Researcher: The site on the arsenate-mycothiol transferase ArsC1 sets a nonpolar stretch of helix among loops rich in charged side chains. How can a nanobody satisfy both kinds of surface?

The target is: MPDRAPHVVFVCARNGGKSQLAAALMRHDGGGAVAVSSAGTDPGTDLNALAVASLAELGIDVGDERPKPLTDDMVRAADLVVVLGAEAHVDGDRGVVVETWFTDEPSERGIDGMERMRLVRDDIRARVGELRGRLGGAA

The starting binder is: QLQLVESGGGLVQAGGSLRLSCTASGSIAYMGWFRQGPGKEREFVAVIEWESGNTYYVDSVKGRFTISRDNAKNTLYLQMNSLKSEDTAVYYCAAAEESDSDAHYWGKGTRVTVSS

Modelled complex:
């Protein structure tokens, strides 16, 4: 019998870009095999419009997502917390695994705008795929 | 601090057209439109990269809506054609000063009502 879906929380500082990309991609590509949420350690006011546009290019809708704070309840419910980037910091709670991804930053090589966002999205999508494989996900 | 002034909303019959505008007070990396319909969450509509002029749309408005800008007037437009009742919403102008910024400035919104 299948076990319950593992629950992953993607975390970045603002929860407007990288963690929203990761969650949307995991949700879409995983087909429900992984329960997914996202949060920010210092949430912003709204989503990055270029990040939303980059997902729309793939036919992926972010739904009713908005930046939201990482809560203790979210951490306790998670099997894994994934921190994206160096700006966010999550102290491990007892019983939860925390993993950090230092994702590509194309602006460091002069790439900006939507071209930058596609590269960030694609890097995150590859990492999400690898994580799904580690979680034993068939999807 | 970036200031956004919107105009152009109103009541229109299905199949009709409206043009929204939004004037920004400072430098812009990208600007776009979001909307919030009755009982719905805010959703992305369209965005333009300011320097390049490249545009991106949600699928539901492709072919009906056109986002554009007038660089000299620092003004964003949304031409909305073939309007449907589903397009009824408050439309919000949004802008960012840098393309890698998650910080947006928002207008107060302009209401568009499409009657059948």
């Amino acid at each position: 019998m299948p076990d319950r879906a593992p629950h992953v929380v993607f975390v970045c500082a603002r929860n407007g870009g990288k963690s929203q990309l990761a969650a949307a991609l995991m949700r879409h590509d995983g087909g429900g095999a992984v329960a997914v949420s996202s949060a920010g350690t210092d949430p912003g006011t709204d989503l990055n419009a270029l990040a939303v546009a980059s997902l729309a290019e793939l036919g992926i809708d972010v739904g009713d997502e908005r930046p939201k704070p990482l809560t203790d309840d979210m951490v306790r419910a998670a099997d894994l917390v994934v921190v994206l980037g160096a700006e966010a910091h999550v102290d491990g709670d007892r019983g939860v695994v925390v993993e950090t991804w230092f994702t590509d930053e194309p602006s460091e090589r002069g790439i900006d705008g939507m071209e930058r966002m596609r590269l960030v999205r694609d890097d995150i999508r590859a990492r999400v795929g690898e994580l799904r494989g580690r979680l034993g996900g068939a999807a | 601090q970036l200031q956004l002034v919107e105009s152009g909303g109103g009541l229109v019959q299905a199949g009709g057209s409206l043009r929204l505008s939004c004037t920004a007070s400072g430098s812009i990396a990208y600007m776009g439109w979001f909307r919030q319909g009755p009982g719905k969450e805010r959703e992305f509509v369209a965005v333009i990269e300011w320097e390049s002029g490249n545009t991106y749309y949600v699928d539901s408005v492709k072919g009906r809506f056109t986002i554009s800008r007038d660089n000299a007037k620092n003004t964003l437009y949304l031409q909305m054609n073939s309007l449907k009742s589903e397009d009824t919403a408050v439309y919000y102008c949004a802008a960012a000063e840098e393309s890698d910024s998650d910080a947006h400035y928002w207008g107060k919104g302009t209401r568009v009502t499409v009657s059948s």

Modeller: All structures and binding outcomes here are computational estimates, and none has been measured. Numbering runs sequentially along each chain, without an antibody scheme.

Researcher: What happens with the binder mutations Ile28Thr, in CDR1, and Val47Leu, just before the CDR2 loop?

Modeller: The modelled interaction gets weaker. Ile28 has no consistent partner, while Val47 rests against target Leu50. The variant has no reliable placement on the target, so contacts cannot explain the loss.

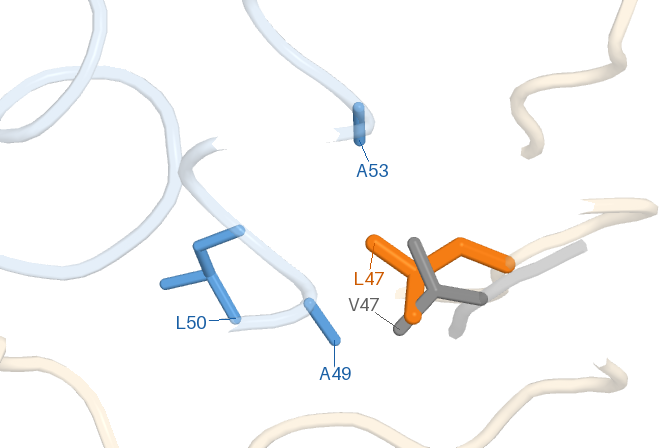
Val47Leu near target Ala49, Leu50 and Ala53, with the old side chain gray, the new one orange and target residues blue. Here and below, any dashes link polar atoms that lie close in one sampled model; a bond that most other predictions lack is treated as absent in the text.

Researcher: Back on the starting design, what about Glu49Ser in CDR2 with His104Leu in CDR3?

Modeller: That is a large predicted loss. Glu49 hydrogen-bonds to the backbone of target Met114, and His104 to that of target Leu47 and Ala49. No dependable pose emerges, but serine is shorter than glutamate, and leucine's side chain cannot hydrogen-bond.

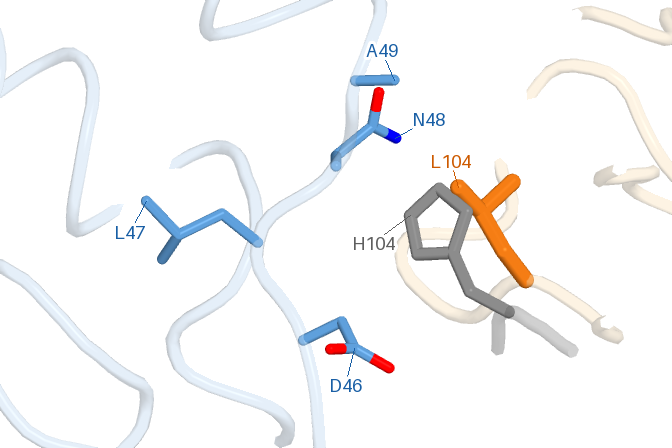
His104Leu beside target Asp46, Leu47, Asn48 and Ala49.

Researcher: And Glu49Phe with His104Phe?

Modeller: Predicted binding is much weaker, and the pose is uncertain. The original residues also lie against the target, Glu49 at Gly113 and Met114, His104 at Asn48. Phenylalanine offers surface for such packing but lacks their polar atoms.

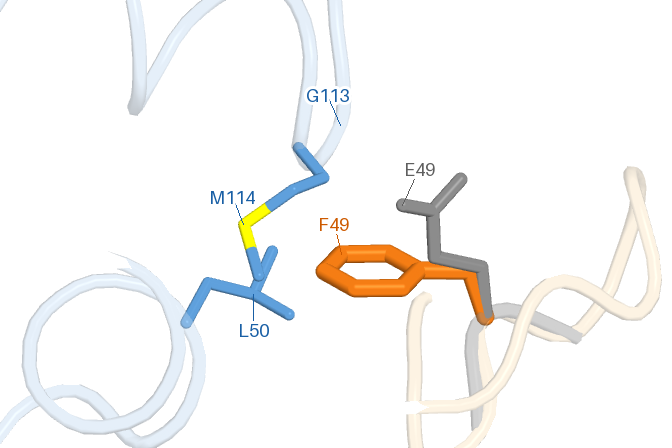
Glu49Phe, laid onto the earlier pose, near target Leu50, Gly113 and Met114.

Researcher: How does Val47Phe with Glu49His fare?

Modeller: It brings a large predicted loss, with no convincing placement. A ring may crowd target Leu50 where valine fits, and histidine may not reproduce glutamate's bond to target Met114.

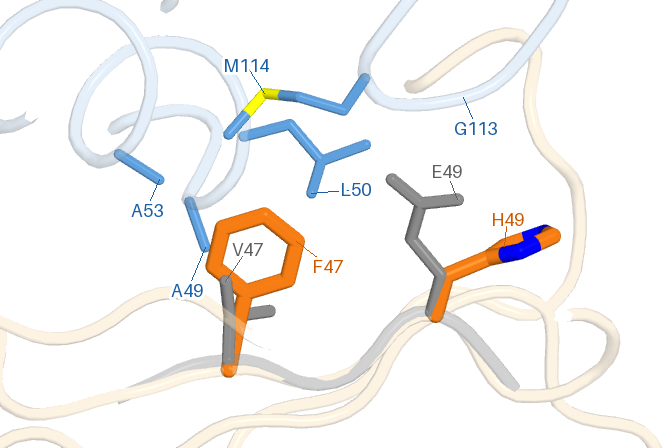
Val47Phe and Glu49His, laid onto the earlier pose, near target Leu50, Gly113 and Met114.

Researcher: What about Asp100Leu and His104Tyr, both in CDR3?

Modeller: The modelled interaction gets far weaker. Asp100 only grazes target Asn48 and Arg116, whereas His104 bonds to the target backbone. The larger tyrosine might fit badly there, though the pose is too uncertain to tell.

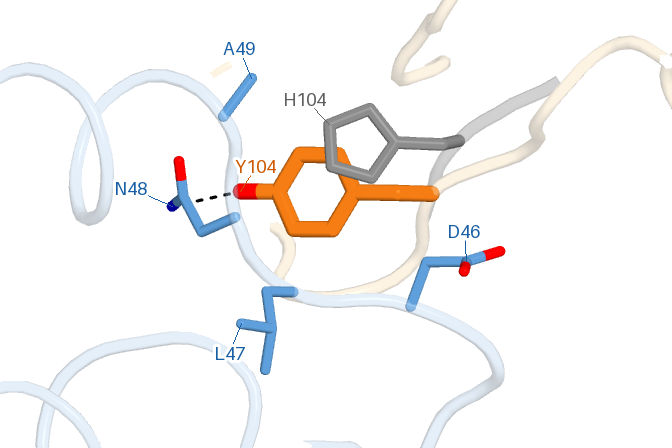
His104Tyr beside target Asp46 through Ala49.

Researcher: And Glu97Thr, also in CDR3, with His104Leu?

Modeller: A large predicted loss follows, without a settled pose. Glu97 has no regular target partner, which casts suspicion on losing histidine's hydrogen bonds, although threonine could alter the loop's shape.

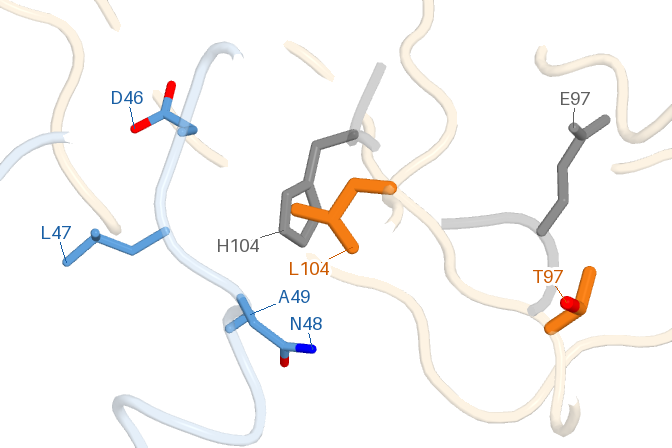
His104Leu and Glu97Thr with target Asp46 through Ala49.

Researcher: What does Val47Leu do alongside Ala103Glu in CDR3?

Modeller: The pair gives a large predicted gain and becomes the best design so far. Leucine keeps valine's contact with target Leu50 and also reaches target Ala49. Where Ala103 has no stable contact, glutamate forms a salt bridge with target Arg14. That charge pairing plausibly helps, but neither mutation appears alone.

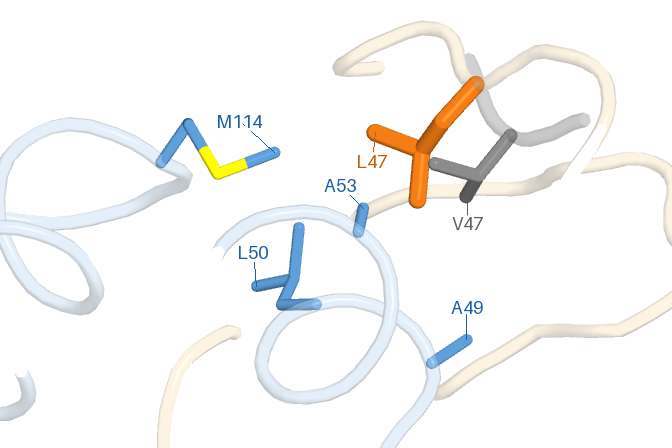
Val47Leu near target Ala49, Leu50, Ala53 and Met114.

Researcher: Carrying both forward, what about Asp102Asn and Glu103Asp?

Modeller: The modelled interaction weakens. Position 102 still touches target Arg14 and position 103 keeps its salt bridge, so the contacts do not explain it. Removing one negative charge and shortening the other's reach may lessen the attraction to arginine.

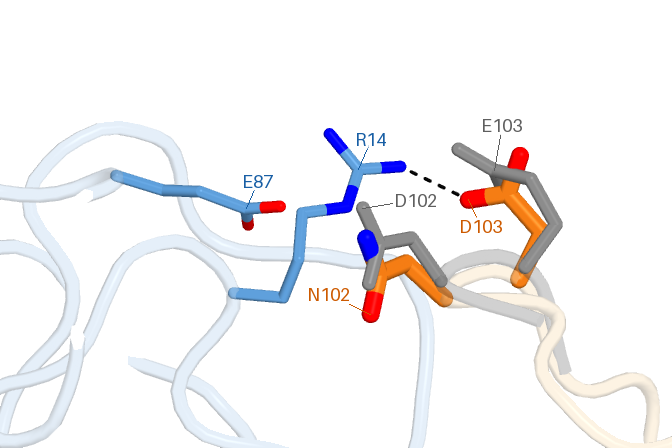
Asp102Asn and Glu103Asp with target Arg14 and Glu87.

Researcher: And Glu49Leu with His104Leu?

Modeller: Predicted binding falls steeply, leaving no trustworthy pose. In the best design so far, Glu49 bonds to the backbone of target Met114, while His104 nestles against target Leu47 and Asn48 and uses its own backbone to bond to target Thr45. Leucine cannot replace glutamate's bond and may mimic the flat histidine ring poorly.

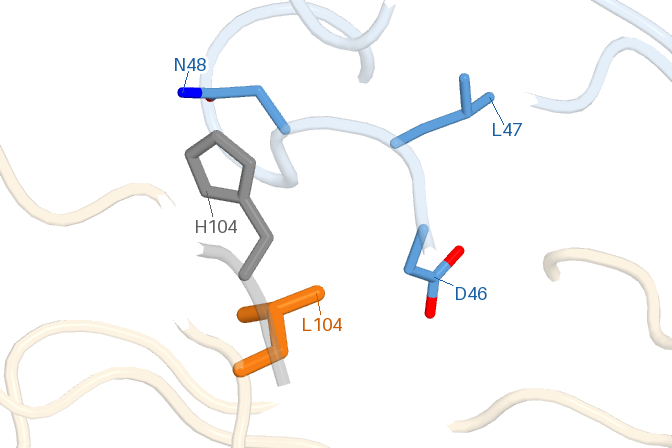
His104Leu beside target Asp46, Leu47 and Asn48.

Researcher: What comes of Glu49Ile with Asp102Tyr?

Modeller: It is a predicted loss, and the binder shifts. Ile49 touches target Met114 without the hydrogen bond. Tyr102 retains contact with target Arg14 and adds target Gly16, Asn48 and a bond between its backbone and that of target Asp46. Binder Glu41 gains a salt bridge to target Arg66. However, binder Tyr30 loses its bond to target Asn48, and binder Phe34 leaves target Ala49 and Val52. The new contacts apparently do not repay those lost.

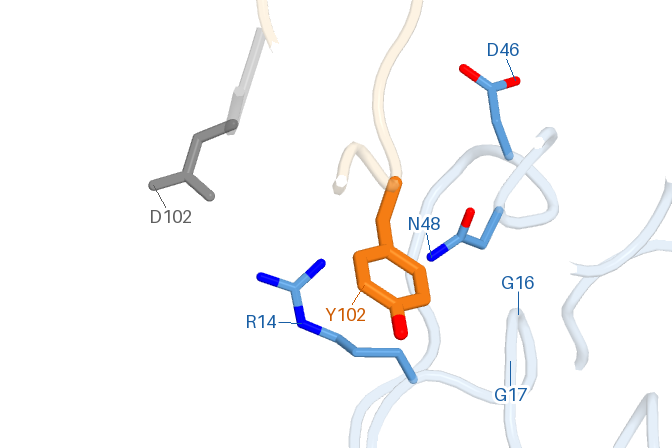
Asp102Tyr, with the old binder laid onto the new pose, near target Arg14, Gly16, Asp46 and Asn48.

Researcher: How about Glu103Lys with His104Leu?

Modeller: The modelled interaction is far weaker, with no reliable arrangement. Lysine replaces the acid paired with target Arg14 by a positive charge that may repel it, while leucine removes the ring lying against target Leu47 and Asn48.

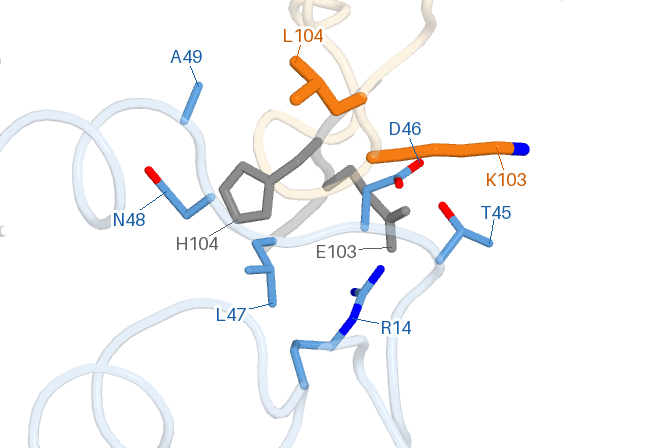
Glu103Lys and His104Leu with target Arg14 and Thr45 through Ala49.

Researcher: And the binder's Leu47Lys with His104Tyr?

Modeller: The predicted loss is large and the placement unresolved. Lysine would bring charge to the nonpolar target Ala49 and Leu50, which leucine covers. Tyrosine may also be too bulky for histidine's place beside target Asn48.

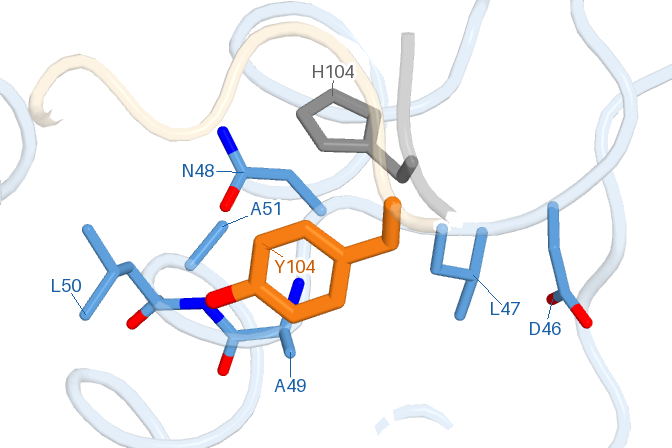
His104Tyr, laid onto the earlier pose, beside target Asp46 through Ala51.

Researcher: What about Leu47Ile with Ser99Phe in CDR3?

Modeller: The modelled interaction gets stronger, making this the best design so far. Isoleucine keeps target Leu50 but gives up target Ala49. Serine touches target Asp112 and bonds to the backbone of target Gly113; phenylalanine instead lies against both. Binder Tyr56 also gains contact with target Arg118, while binder Tyr30 loses its bond to target Asn48. Broader packing may outweigh the lost bonds, though the mutations' shares cannot be separated.

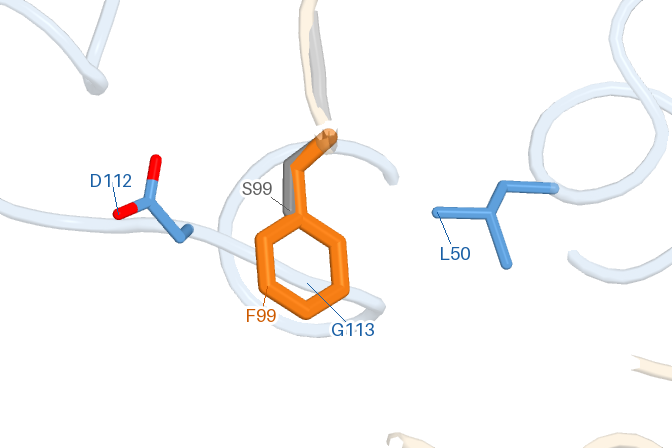
Ser99Phe near target Leu50, Asp112 and Gly113.

Researcher: From that design, what do Phe99Ser and His104Gln do?

Modeller: They cause a large predicted loss. Serine only brushes target Asn48, Leu50 and Gly113, giving up the ring's packing. Glutamine retains histidine's contacts and adds a bond to the backbone of target Ala49. Nearby, binder Trp106 gains a bond to target Asp46 but loses its bond to target Leu47 and contact with target Ala49. Either the lost ring or this rearrangement could matter.

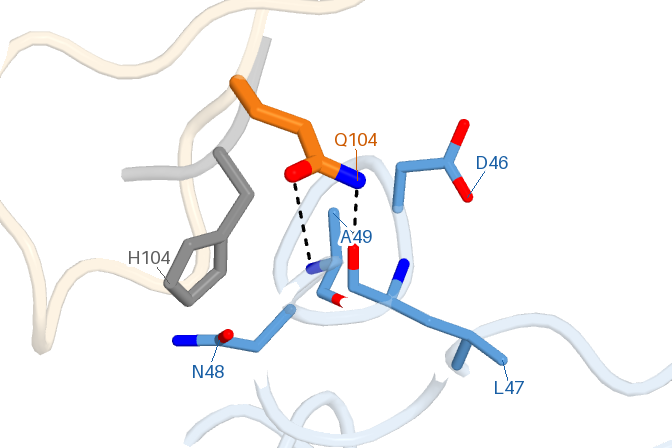
His104Gln beside target Asp46 through Ala49.

Researcher: And Glu49Asp with Phe99Tyr?

Modeller: Binding is predicted to be much weaker. Tyrosine preserves the contacts with target Asp112 and Gly113, but aspartate hardly reaches that loop and loses the bond to target Met114. The shorter acid is the likelier cause, although tyrosine's hydroxyl may contribute.

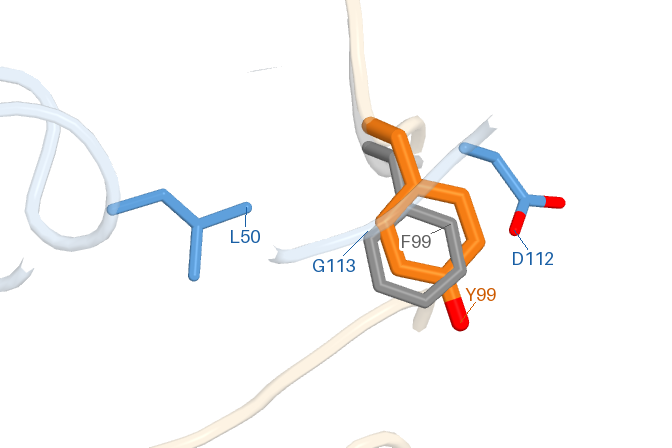
Phe99Tyr near target Leu50, Asp112 and Gly113.

Researcher: How does Ile47Leu with His104Asn compare?

Modeller: It gives a predicted loss. Leucine still meets target Leu50, and asparagine still meets target Leu47 and Asn48, so local contacts offer no explanation. Elsewhere, binder Tyr30 loses target Ala49 and binder Tyr56 loses target Arg118, suggesting an indirect effect.

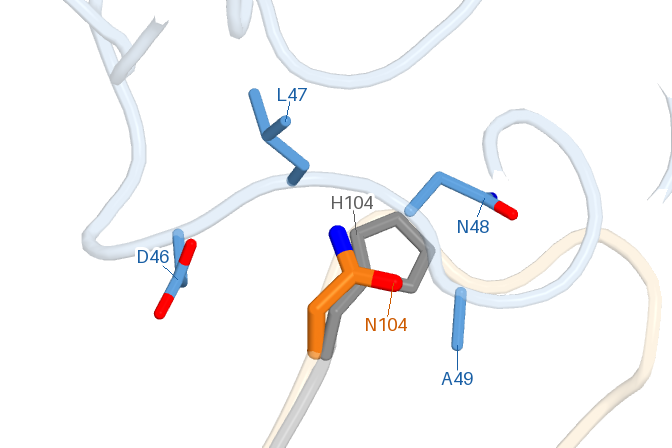
His104Asn beside target Asp46 through Ala49.

Researcher: What about Tyr56Arg, just past the CDR2 loop, with Asp102Leu?

Modeller: The modelled interaction weakens greatly, and no clear pose remains. Tyr56 lies against target Met114 and Arg118, where another arginine could be repelled. Leucine also removes a negative charge beside target Arg14.

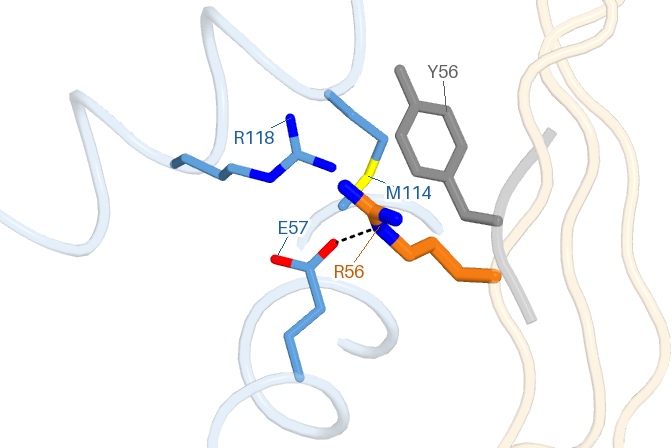
Tyr56Arg near target Glu57, Met114 and Arg118.

Researcher: Which design is best overall?

Modeller: The one carrying Val47Ile, Ser99Phe and Ala103Glu, a large predicted gain over the start with a confidently modelled interface.

Its sequence is: QLQLVESGGGLVQAGGSLRLSCTASGSIAYMGWFRQGPGKEREFVAIIEWESGNTYYVDSVKGRFTISRDNAKNTLYLQMNSLKSEDTAVYYCAAAEEFDSDEHYWGKGTRVTVSS

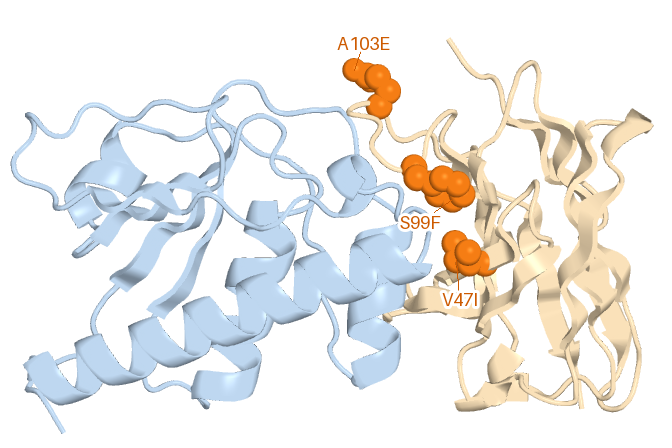
The final complex, with the target pale blue, the binder pale orange and side chains differing from the start as orange spheres.

Researcher: So what does this target want from a binder?

Modeller: The predictions favor nonpolar cover for the target helix from Ala49 to Ala56, supplied by binder Tyr30, Phe34, Phe44 and an aliphatic residue at 47. Along target Asp112 to Arg118, they favor the binder's Phe99 and Tyr56 rings, plus a glutamate at 49 long enough to reach the backbone. Acids at binder 102 and 103 suit target Arg14, while binder His104 and Trp106 fit against target Asp46 to Ala49.

They disfavor replacing binder Glu49 or His104, since every design doing so fares worse, as do those with positive charge at binder 47, 56 or 103. Because the mutations come in pairs, each of these single-position preferences remains an inference.